# Designing a minibinder against a Patescibacteria RNA 2',3'-cyclic phosphodiesterase

The target was the RNA 2',3'-cyclic phosphodiesterase of a Patescibacteria bacterium.

Target sequence: MRLFIAIPVPADLHRYCRQLQSRFDGLKNVNDFHLTLQFLGDDIENPDQIIDALSQIKFGPFEIEMGDALPFGPKNEPRGVWIECKENSALNQLAGQVRQTLAPLGYESDKPFRAHITLGRYKLPPKINPKKVSGTPHYFRVDHFELIQSHLEEGGPRYKVLQKFLVNQG

Starting binder sequence: QQREENEKELKRLDRQQDRVDEKLEELLGSGFTEDDFANASPEEAAAIRQLMEEKRQLRKRRLAVLAR

Folding the sequences together gives this model.
Amino acid sequence: MRLFIAIPVPADLHRYCRQLQSRFDGLKNVNDFHLTLQFLGDDIENPDQIIDALSQIKFGPFEIEMGDALPFGPKNEPRGVWIECKENSALNQLAGQVRQTLAPLGYESDKPFRAHITLGRYKLPPKINPKKVSGTPHYFRVDHFELIQSHLEEGGPRYKVLQKFLVNQG
Amino acid sequence: QQREENEKELKRLDRQQDRVDEKLEELLGSGFTEDDFANASPEEAAAIRQLMEEKRQLRKRRLAVLAR
């Protein structure tokens, strides 16, 4: 199984994300918008230990502010475009909890967490290097995160939510 | 015939490129970019360079099919 942990972008922001996608010629758009907390790998046979560990995480609700849309990758070979999210201490704490909880299971990462929402990827380099598009103020409330299975299909990745992890209400 | 064969090859190249992009995302982690190699070990940096080269070769093959 190919698995990752993410916060879904709520449906009421999908139109805004699609408007940003339209600003980038030649971009192969993603169909699902999410903020990845951690990627777990391709060769996971049984998610039960991951689900049990993640179920122990306690967190409160918070908001994420969406920032600018900009290209990522080498300067003359952009890989795609993503939205950079604004700095957020509660988001950084949740990402840290996920990392700490999964490390004993062998899912370690020492890389810095950088919050982003992928808009799309380039199959061919664009003829004109894409430019940053300034975002307008858009926010969404986080009250859960998800363990997601990814399947590569002809039309691109397909996602299945394996488990939803709700905020703790006190 | 040739058109159908070209379309099948383009779809195959798309899946291979999607796989390379997924491997790059695994190595780079959430939010880590190729421009931020300072956080990569020598082994990780070599793996990233190899995957980027593979991606460039897949793009060359795609352009060759499109030129037919």
């Amino acid at each position: 199984m190919r698995l990752f942990i993410a916060i879904p972008v709520p449906a009421d922001l999908h139109r805004y994300c699609r408007q940003l996608q339209s600003r980038f010629d030649g971009l192969k758009n993603v169909n699902d918008f999410h903020l990845t907390l951690q990627f777990l790998g391709d060769d996971i046979e049984n998610p039960d230990q991951i689900i049990d560990a993640l179920s122990q995480i306690k967190f409160g609700p918070f908001e994420i502010e969406m920032g600018d849309a900009l290209p990522f990758g080498p300067k003359n070979e952009p890989r795609g475009v993503w939205i950079e999210c604004k700095e957020n201490s509660a988001l950084n704490q949740l990402a840290g909890q996920v990392r700490q909880t999964l490390a004993p299971l062998g899912y370690e990462s020492d890389k810095p967490f950088r919050a982003h929402i992928t808009l799309g990827r380039y199959k061919l380099p664009p003829k004109i290097n894409p430019k940053k598009v300034s975002g307008t103020p858009h926010y969404f409330r986080v009250d859960h995160f998800e363990l997601i299975q990814s399947h590569l299909e002809e039309g691109g990745p397909r996602y299945k939510v394996l488990q939803k992890f709700l905020v703790n209400q006190g | 015939q040739q058109r159908e064969e070209n379309e099948k090859e383009l779809k195959r190249l798309d899946r291979q490129q999607d796989r390379v992009d997924e491997k790059l995302e695994e190595l780079l982690g959430s939010g880590f970019t190729e421009d931020d190699f300072a956080n990569a070990s020598p082994e990780e940096a070599a793996a990233i360079r190899q995957l980027m080269e593979e991606k460039r070769q897949l793009r060359k093959r795609r352009l060759a099919v499109l030129a037919r």

All structures and effects on binding described here were computed, and none was measured.

## Variant 1: Asp14 to Glu, Glu25 to Ala, Glu34 to Gln

Mutating the binder's Asp14 to Glu, Glu25 to Ala and Glu34 to Gln was predicted to be deleterious. In the starting design, Asp14 and Glu25 on the first helix had met the target's Lys123 and Arg121, through a backbone hydrogen bond and a salt bridge respectively. Glu34 on the second helix had paired with the target's Arg79. The variant could not be placed reliably on the target, so the responsible mutation remained unknown.

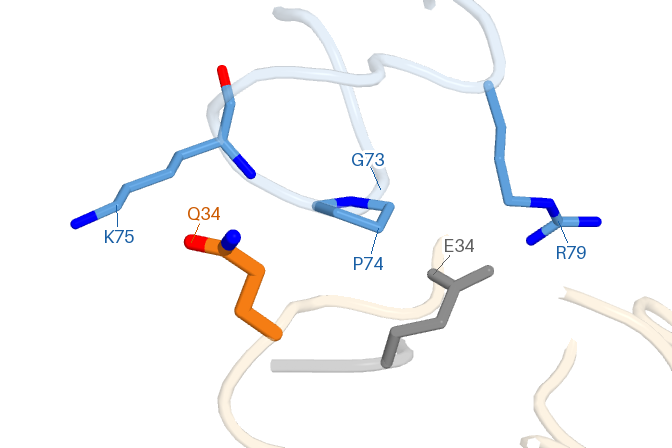
Glu34 to Gln near the target's Pro74 and Arg79, overlaid on the earlier pose, with the old side chain gray, the new one orange and target residues blue. Each close-up shows one of several predicted models, with close polar atoms joined by dashes; some don't hold up in repeat predictions, and the text doesn't count them.

## Variant 2: Asp18 to Phe, Leu27 to Gln

Changing Asp18 to Phe and Leu27 to Gln, both on the first helix, was predicted to be harmful. Asp18 had formed a salt bridge with the target's Lys123, which an uncharged ring cannot do, and the backbone of Leu27 had hydrogen-bonded to the target's Lys111. No dependable binding arrangement emerged.

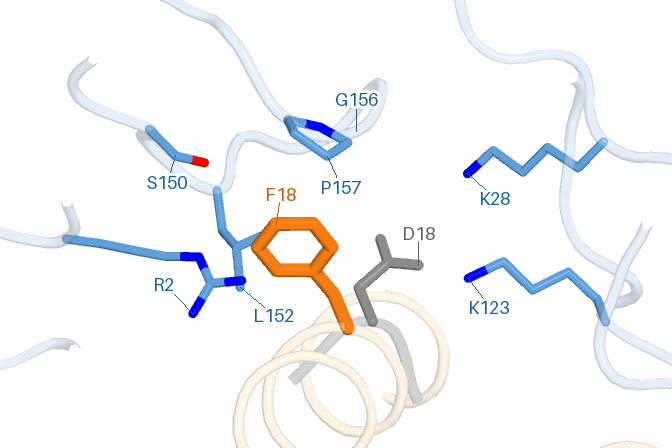
Asp18 to Phe, overlaid on the earlier pose, near the target's Lys123, Leu152 and Pro157.

## Variant 3: Glu26 to Leu, Leu27 to Met, Arg56 to Ile

The combination of Glu26 to Leu, Leu27 to Met and Arg56 to Ile was predicted to be deleterious. Glu26 had paired with the target's Arg2, and Arg56 on the third helix with the target's Glu77. Hydrophobic replacements could keep neither bridge, which may explain why the variant's position was uncertain.

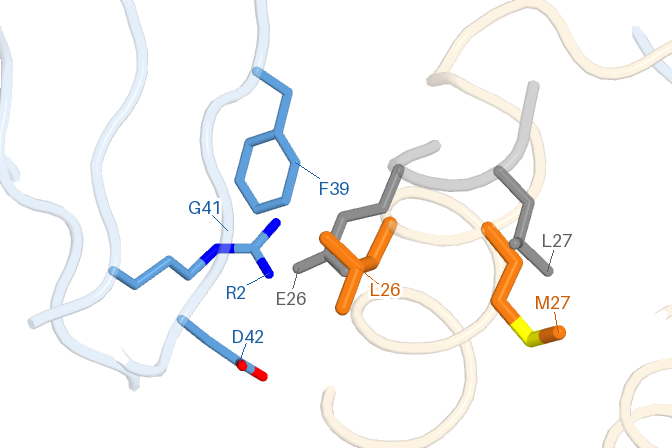
Glu26 to Leu and Leu27 to Met, with the target's Arg2, Phe39 and Asp42.

## Variant 4: Asp18 to Tyr, Glu44 to Arg

Asp18 to Tyr with Glu44 to Arg was predicted to be harmful. Glu44, on the third helix, had been attracted to the target's Lys111 while lying near the like-charged Asp110. Arginine would reverse both relationships, and tyrosine would remove the charge facing the target's Lys123. The modelled complex was too uncertain to confirm either effect.

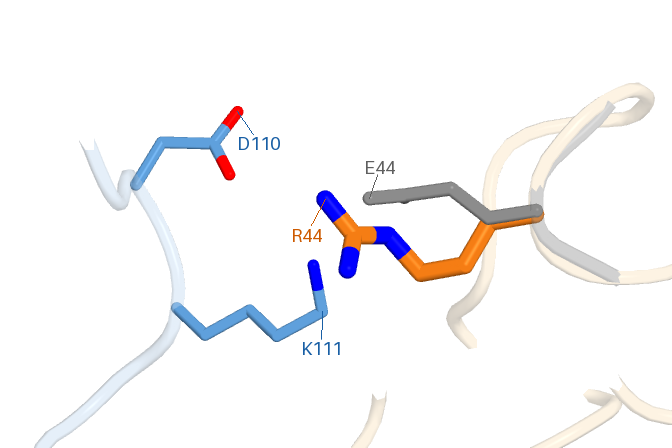
Glu44 to Arg, overlaid on the earlier pose, beside the target's Asp110 and Lys111.

## Variant 5: Glu22 to Gln, Leu24 to Gln

Replacing both Glu22 and Leu24 with Gln on the first helix was predicted to be deleterious. Glu22 had lain against the target's Arg2 and Leu152, pairing with the arginine, and Leu24 had rested against the target's Arg79. Without a trustworthy placement, the two effects could not be separated, and the starting design remained the best design so far.

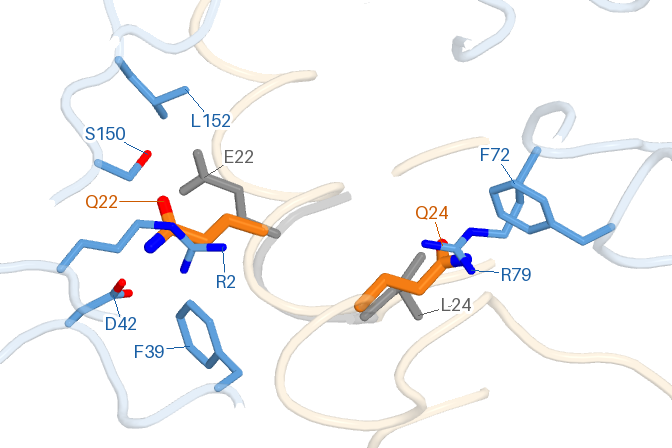
Glu22 to Gln and Leu24 to Gln, overlaid on the earlier pose, with the target's Arg2, Arg79 and Leu152.

## Variant 6: Glu34 to Gln, Arg59 to Thr

Glu34 to Gln together with Arg59 to Thr was predicted to be beneficial. Gln34 gave up the bridge to the target's Arg79 and only brushed Gly73 and Lys75. On the third helix, Thr59 kept contact with the target's Pro125 but lost the arginine's hydrogen bonds to the backbone of Tyr122 and Lys123.

The gains lay elsewhere. Phe32, in the loop after the binder's first helix, reached the target's Arg79 and formed a backbone-to-backbone hydrogen bond with Gly73, suggesting that the loop had settled more favorably. Gln34 had also been in variant 1, so it did not ensure improvement. Both mutations were carried forward.

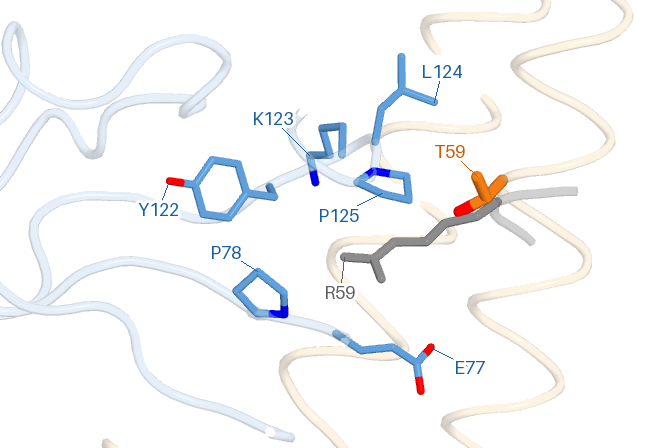
Arg59 to Thr near the target's Tyr122, Lys123 and Pro125.

## Variant 7: Glu22 to Val, Thr33 to Glu

The pair Glu22 to Val and Thr33 to Glu was predicted to be neutral. Val22 still touched the target's Arg2 and Leu152, without a salt bridge. In the loop, Glu33 exchanged the threonine's contact with the target's Trp82 for a bridge to Arg114. Gains and losses may have cancelled, and neither mutation was kept.

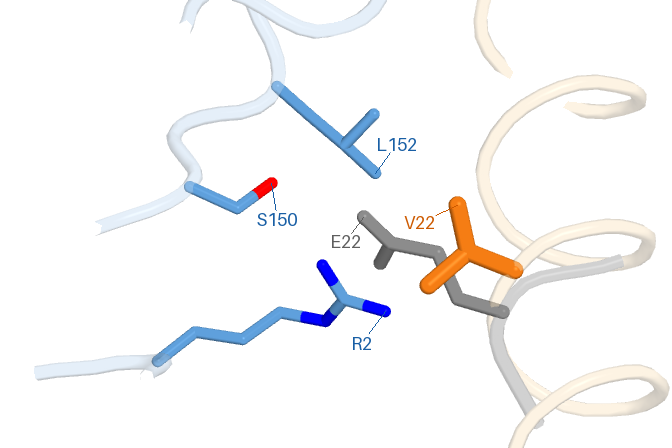
Glu22 to Val beside the target's Arg2 and Leu152.

## Variant 8: Leu24 to Gln, Phe32 to Thr, Arg62 to Phe

Mutating Leu24 to Gln, Phe32 to Thr and Arg62 to Phe was predicted to be harmful. Gln24 gained a hydrogen bond to the target's Arg79, but Thr32 lost the ring's contacts with Gly73, Pro74 and Arg79, along with the backbone bond to Gly73. Phe62 on the third helix only grazed the target's Leu124, where arginine had lain against both Lys123 and Leu124. Threonine was plausibly too small to hold the loop in place, though its effect was not isolated.

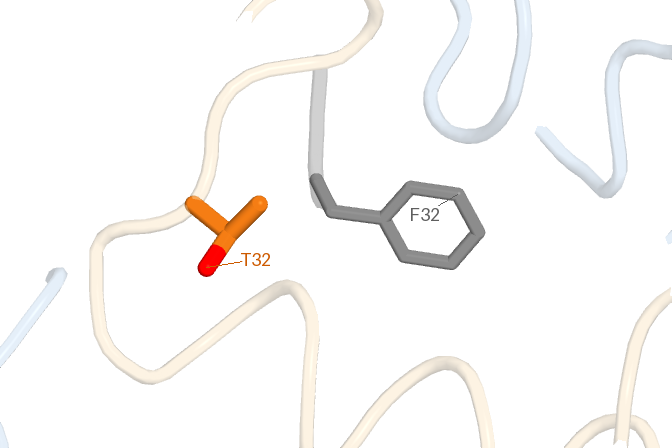
Phe32 to Thr, with the old binder overlaid on the new pose and no target residue close enough to be drawn.

## Variant 9: Gly31 to Pro, Lys55 to Met, Arg62 to Val

Gly31 to Pro, Lys55 to Met and Arg62 to Val were together predicted to be strongly beneficial. Gly31 in the loop had only skimmed the target's Phe72, Trp82 and His116, whereas proline nestled against them. Its ring offers nonpolar surface to aromatic side chains and also restricts the backbone, which can lower the cost of ordering a loop.

On the third helix, Met55 kept contact with the target's Arg79 without lysine's repelling charge, and Val62 lay against the hydrophobic Leu124. Any of these could have contributed, and all three entered the best design so far.

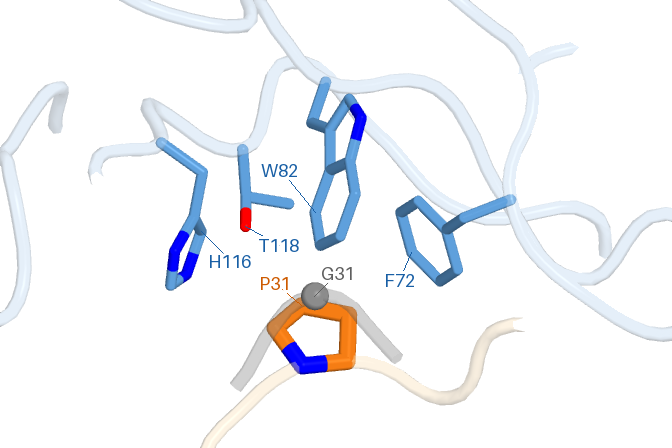
Gly31 to Pro among the target's Phe72, Trp82 and His116.

## Variant 10: Arg15 to Tyr, Phe32 to Tyr, Gln34 to Ser

Changing Arg15 to Tyr, Phe32 to Tyr and Gln34 to Ser was predicted to be harmless but no improvement. Tyr15 on the first helix made fuller contact with the target's Leu152 and reached Glu153. Tyr32 preserved the phenylalanine's contacts and added Arg79. Ser34 traded packing against the target's Pro74 and Lys75 for a hydrogen bond to the Lys75 backbone. The added contacts brought no net benefit, and the variant was set aside.

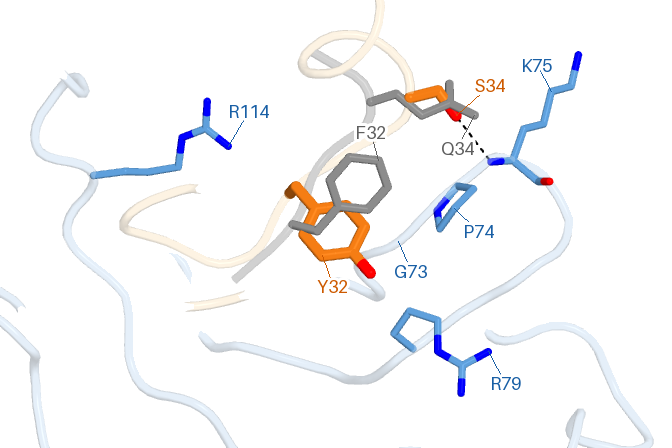
Phe32 to Tyr and Gln34 to Ser near the target's Gly73, Pro74, Lys75 and Arg79.

## Variant 11: Glu22 to Ile, Asp35 to Ser

Glu22 to Ile with Asp35 to Ser was predicted to be neutral. Like valine earlier, Ile22 stayed against the target's Arg2 and Leu152, again suggesting that this salt bridge was dispensable. Position 35 on the second helix went from no lasting contact to a faint one with the target's Arg114. Neither change was retained.

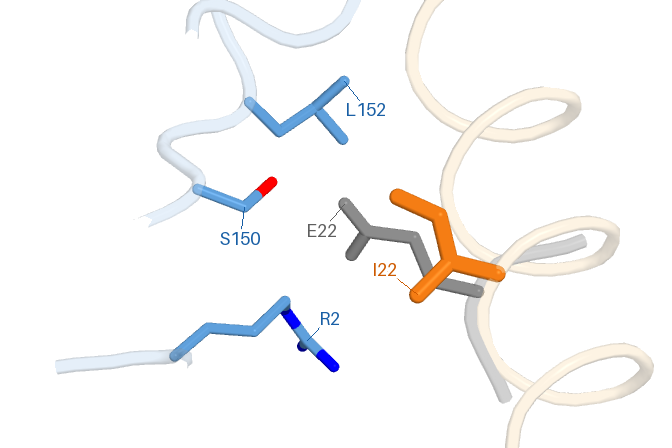
Glu22 to Ile next to the target's Arg2 and Leu152.

## Variant 12: Phe32 to Tyr, Leu63 to Arg

Combining Phe32 to Tyr with Leu63 to Arg was predicted to be helpful. Tyr32 lay against the target's Phe72 and Gly73, giving up Pro74 and the backbone bond to Gly73. On the third helix, position 63 shifted from the target's Leu124 to Pro125. The backbones of the binder's Leu27 and Ser30 gained hydrogen bonds to the target's Lys111 and His116.

Tyr32 had also appeared in neutral variant 10, so the benefit may have come from Arg63 or depended on context. Both mutations were carried forward.

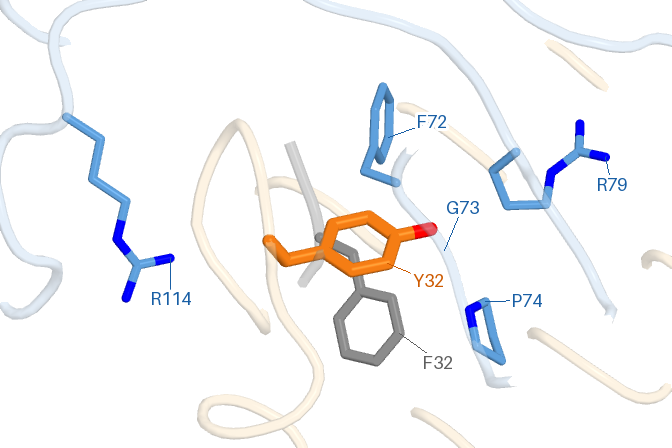
Phe32 to Tyr with the target's Phe72, Gly73 and Pro74.

## Variant 13: Glu25 to Arg, Glu44 to Lys

The charge reversals Glu25 to Arg and Glu44 to Lys were predicted to be deleterious. Arg25 lost the bridge to the target's Arg121 and placed a positive charge near both Arg121 and Arg2. Lys44 merely switched partners, pairing with the target's Asp110 while facing Lys111. Position 25 was therefore the likelier cause, although neither position was tested alone.

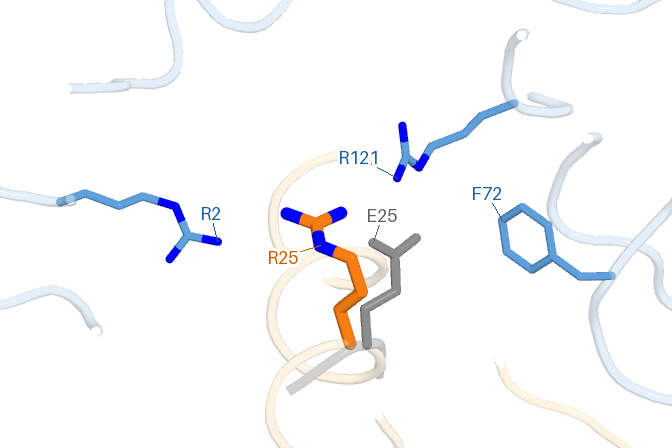
Glu25 to Arg near the target's Arg2 and Arg121.

## Variant 14: Glu22 to Met, Glu26 to Arg, Pro31 to Gln

Glu22 to Met, Glu26 to Arg and Pro31 to Gln were jointly predicted to be harmful. Met22 lost the bridge to the target's Arg2 but reached Pro157. Arg26 paired with the target's Asp42 at the price of repulsion from Arg2. Gln31 abandoned the proline's contacts with Phe72, Trp82 and His116 and its backbone hydrogen bond to Arg114. Leaving this aromatic patch probably cost more than the new contacts returned.

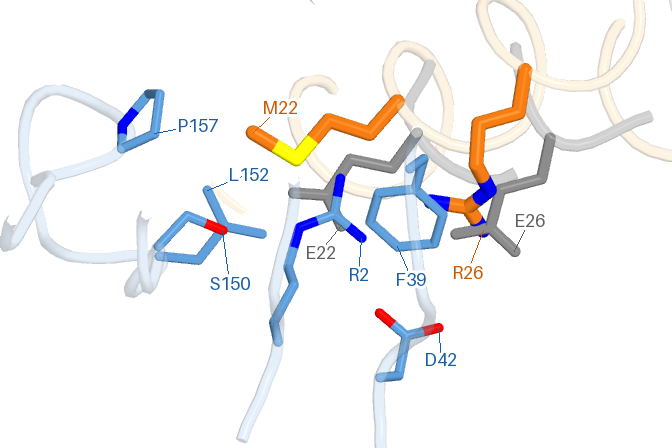
Glu26 to Arg and Glu22 to Met with the target's Arg2, Asp42, Leu152 and Pro157.

## Variant 15: Asp18 to Leu, Leu27 to Pro, Pro31 to Gly

Mutating Asp18 to Leu, Leu27 to Pro and Pro31 to Gly was predicted to be severely deleterious. Leu18 touched the target's Arg121, Leu152 and Pro157 but could not bridge to Lys123, and the binder's Asp14 also lost hold of that lysine. Pro27 lost the backbone bond to the target's Lys111 and may have distorted the helix, since proline lacks an amide hydrogen. Gly31 made no persistent contact. Weakening several anchors at once could explain the size of the drop.

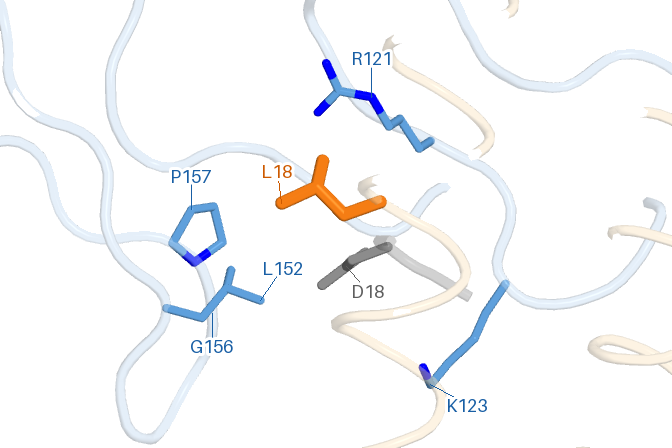
Asp18 to Leu among the target's Arg121, Lys123, Leu152 and Pro157.

## Variant 16: Arg19 to Ile, Glu22 to Asp, Leu27 to Glu

Arg19 to Ile, Glu22 to Asp and Leu27 to Glu, all on the first helix, were predicted to be harmful as a set. Ile19 kept contact with the target's Leu152, shedding both a bridge to Asp42 and repulsion from Arg2. The shorter Asp22 paired with Arg2 and Arg121 but no longer reached Leu152. Glu27 lost the backbone bond to Lys111. An added salt bridge apparently did not offset these losses.

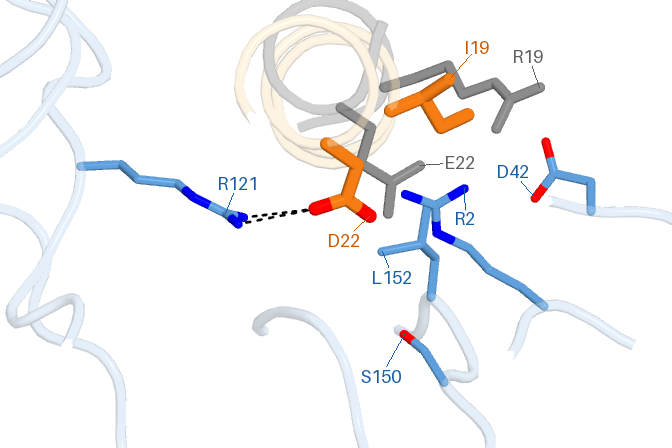
Glu22 to Asp and Arg19 to Ile near the target's Arg2, Asp42, Arg121 and Leu152.

## Variant 17: Ser30 to Leu, Ala47 to Lys

Ser30 to Leu with Ala47 to Lys was predicted to be beneficial. In the loop, Leu30 gave up the serine's side-chain hydrogen bond to the target's His116 but kept the backbone one, and fitted against Phe72 and His116. The binder's Tyr32 regained its backbone bond to the target's Gly73, and Gln34 bonded to the backbone of Lys75.

Position 47 on the third helix had no stable target contact before or after. Fuller nonpolar coverage of the aromatic patch was thus the likelier explanation, though an indirect effect of Lys47 was possible. Both mutations were kept.

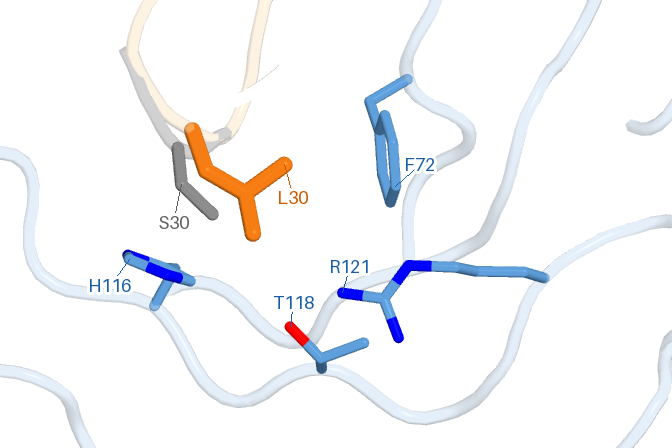
Ser30 to Leu beside the target's Phe72 and His116.

## Variant 18: Asp14 to Glu, Glu22 to Gln

Asp14 to Glu plus Glu22 to Gln was predicted to be neutral. Glu14 retained a bridge to the target's Lys28 and the backbone bond to Lys123, but lost the bridge to Lys123. Gln22 still touched Arg2, without the charge pairing or the contact with Leu152. Both mutations had appeared in early deleterious variants, so either their partners had done the damage or the improved binder was more tolerant. Neither was adopted.

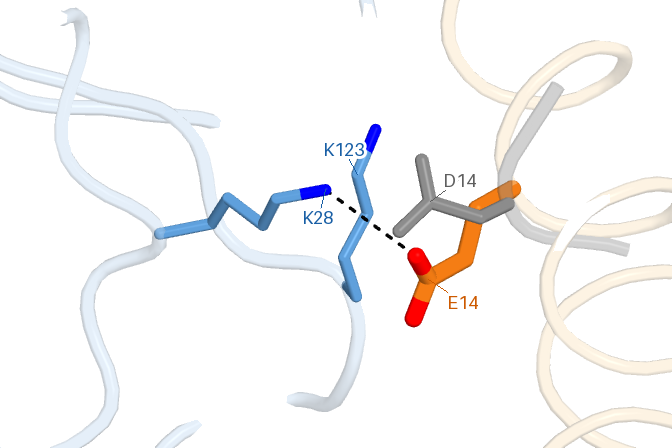
Asp14 to Glu with the target's Lys28 and Lys123.

## The resulting design

The best design overall was variant 17, which accumulated the mutations of variants 6, 9, 12 and 17. It was predicted to bind far better than the starting design, with a confidently modelled interface.

Final binder sequence: QQREENEKELKRLDRQQDRVDEKLEELLGLPYTQDDFANASPEEAAKIRQLMEEMRQLTKRVRAVLAR

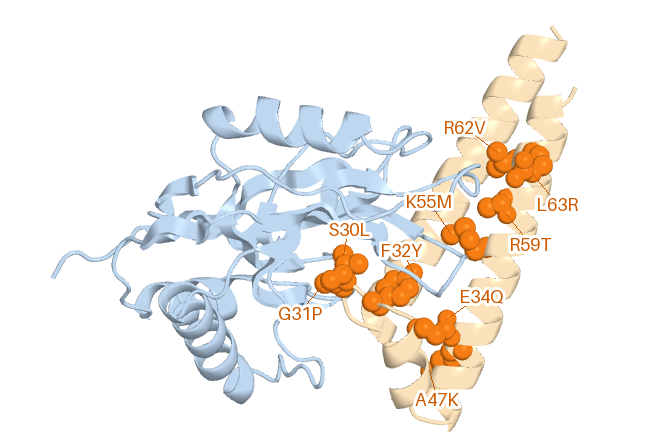
The whole final complex, with the target pale blue, the binder pale orange and side chains differing from the start as orange spheres.

## What this target wants from a binder

The predictions favored a loop that covered the target's aromatic patch of Phe72, Trp82 and His116. That meant a hydrophobic Leu30, a rigid Pro31 and an aromatic ring at 32, with backbone hydrogen bonds to the target's His116, Arg114 and Gly73. Variants with Gly or Gln replacing Pro31, or Thr at 32, fared worse.

Along the first helix, they favored acids facing the target's basic residues, notably Asp18 at Lys123 and Glu25 at Arg121. Position 14 accepted either acid, and position 22 tolerated Val, Ile or Gln. On the third helix, the favored design placed uncharged Met55, Thr59 and Val62 against the target's Arg79, Pro125 and Leu124.

The predictions argued against adding positive charge near the target's Arg2 and Arg121, and against trading Asp18 for a bulky uncharged residue. Every variant that replaced the binder's Leu24, Glu26, Leu27 or Glu44 also fared worse. Because mutations always came in groups, these preferences were inferences from combinations, and no single residue was shown to be essential.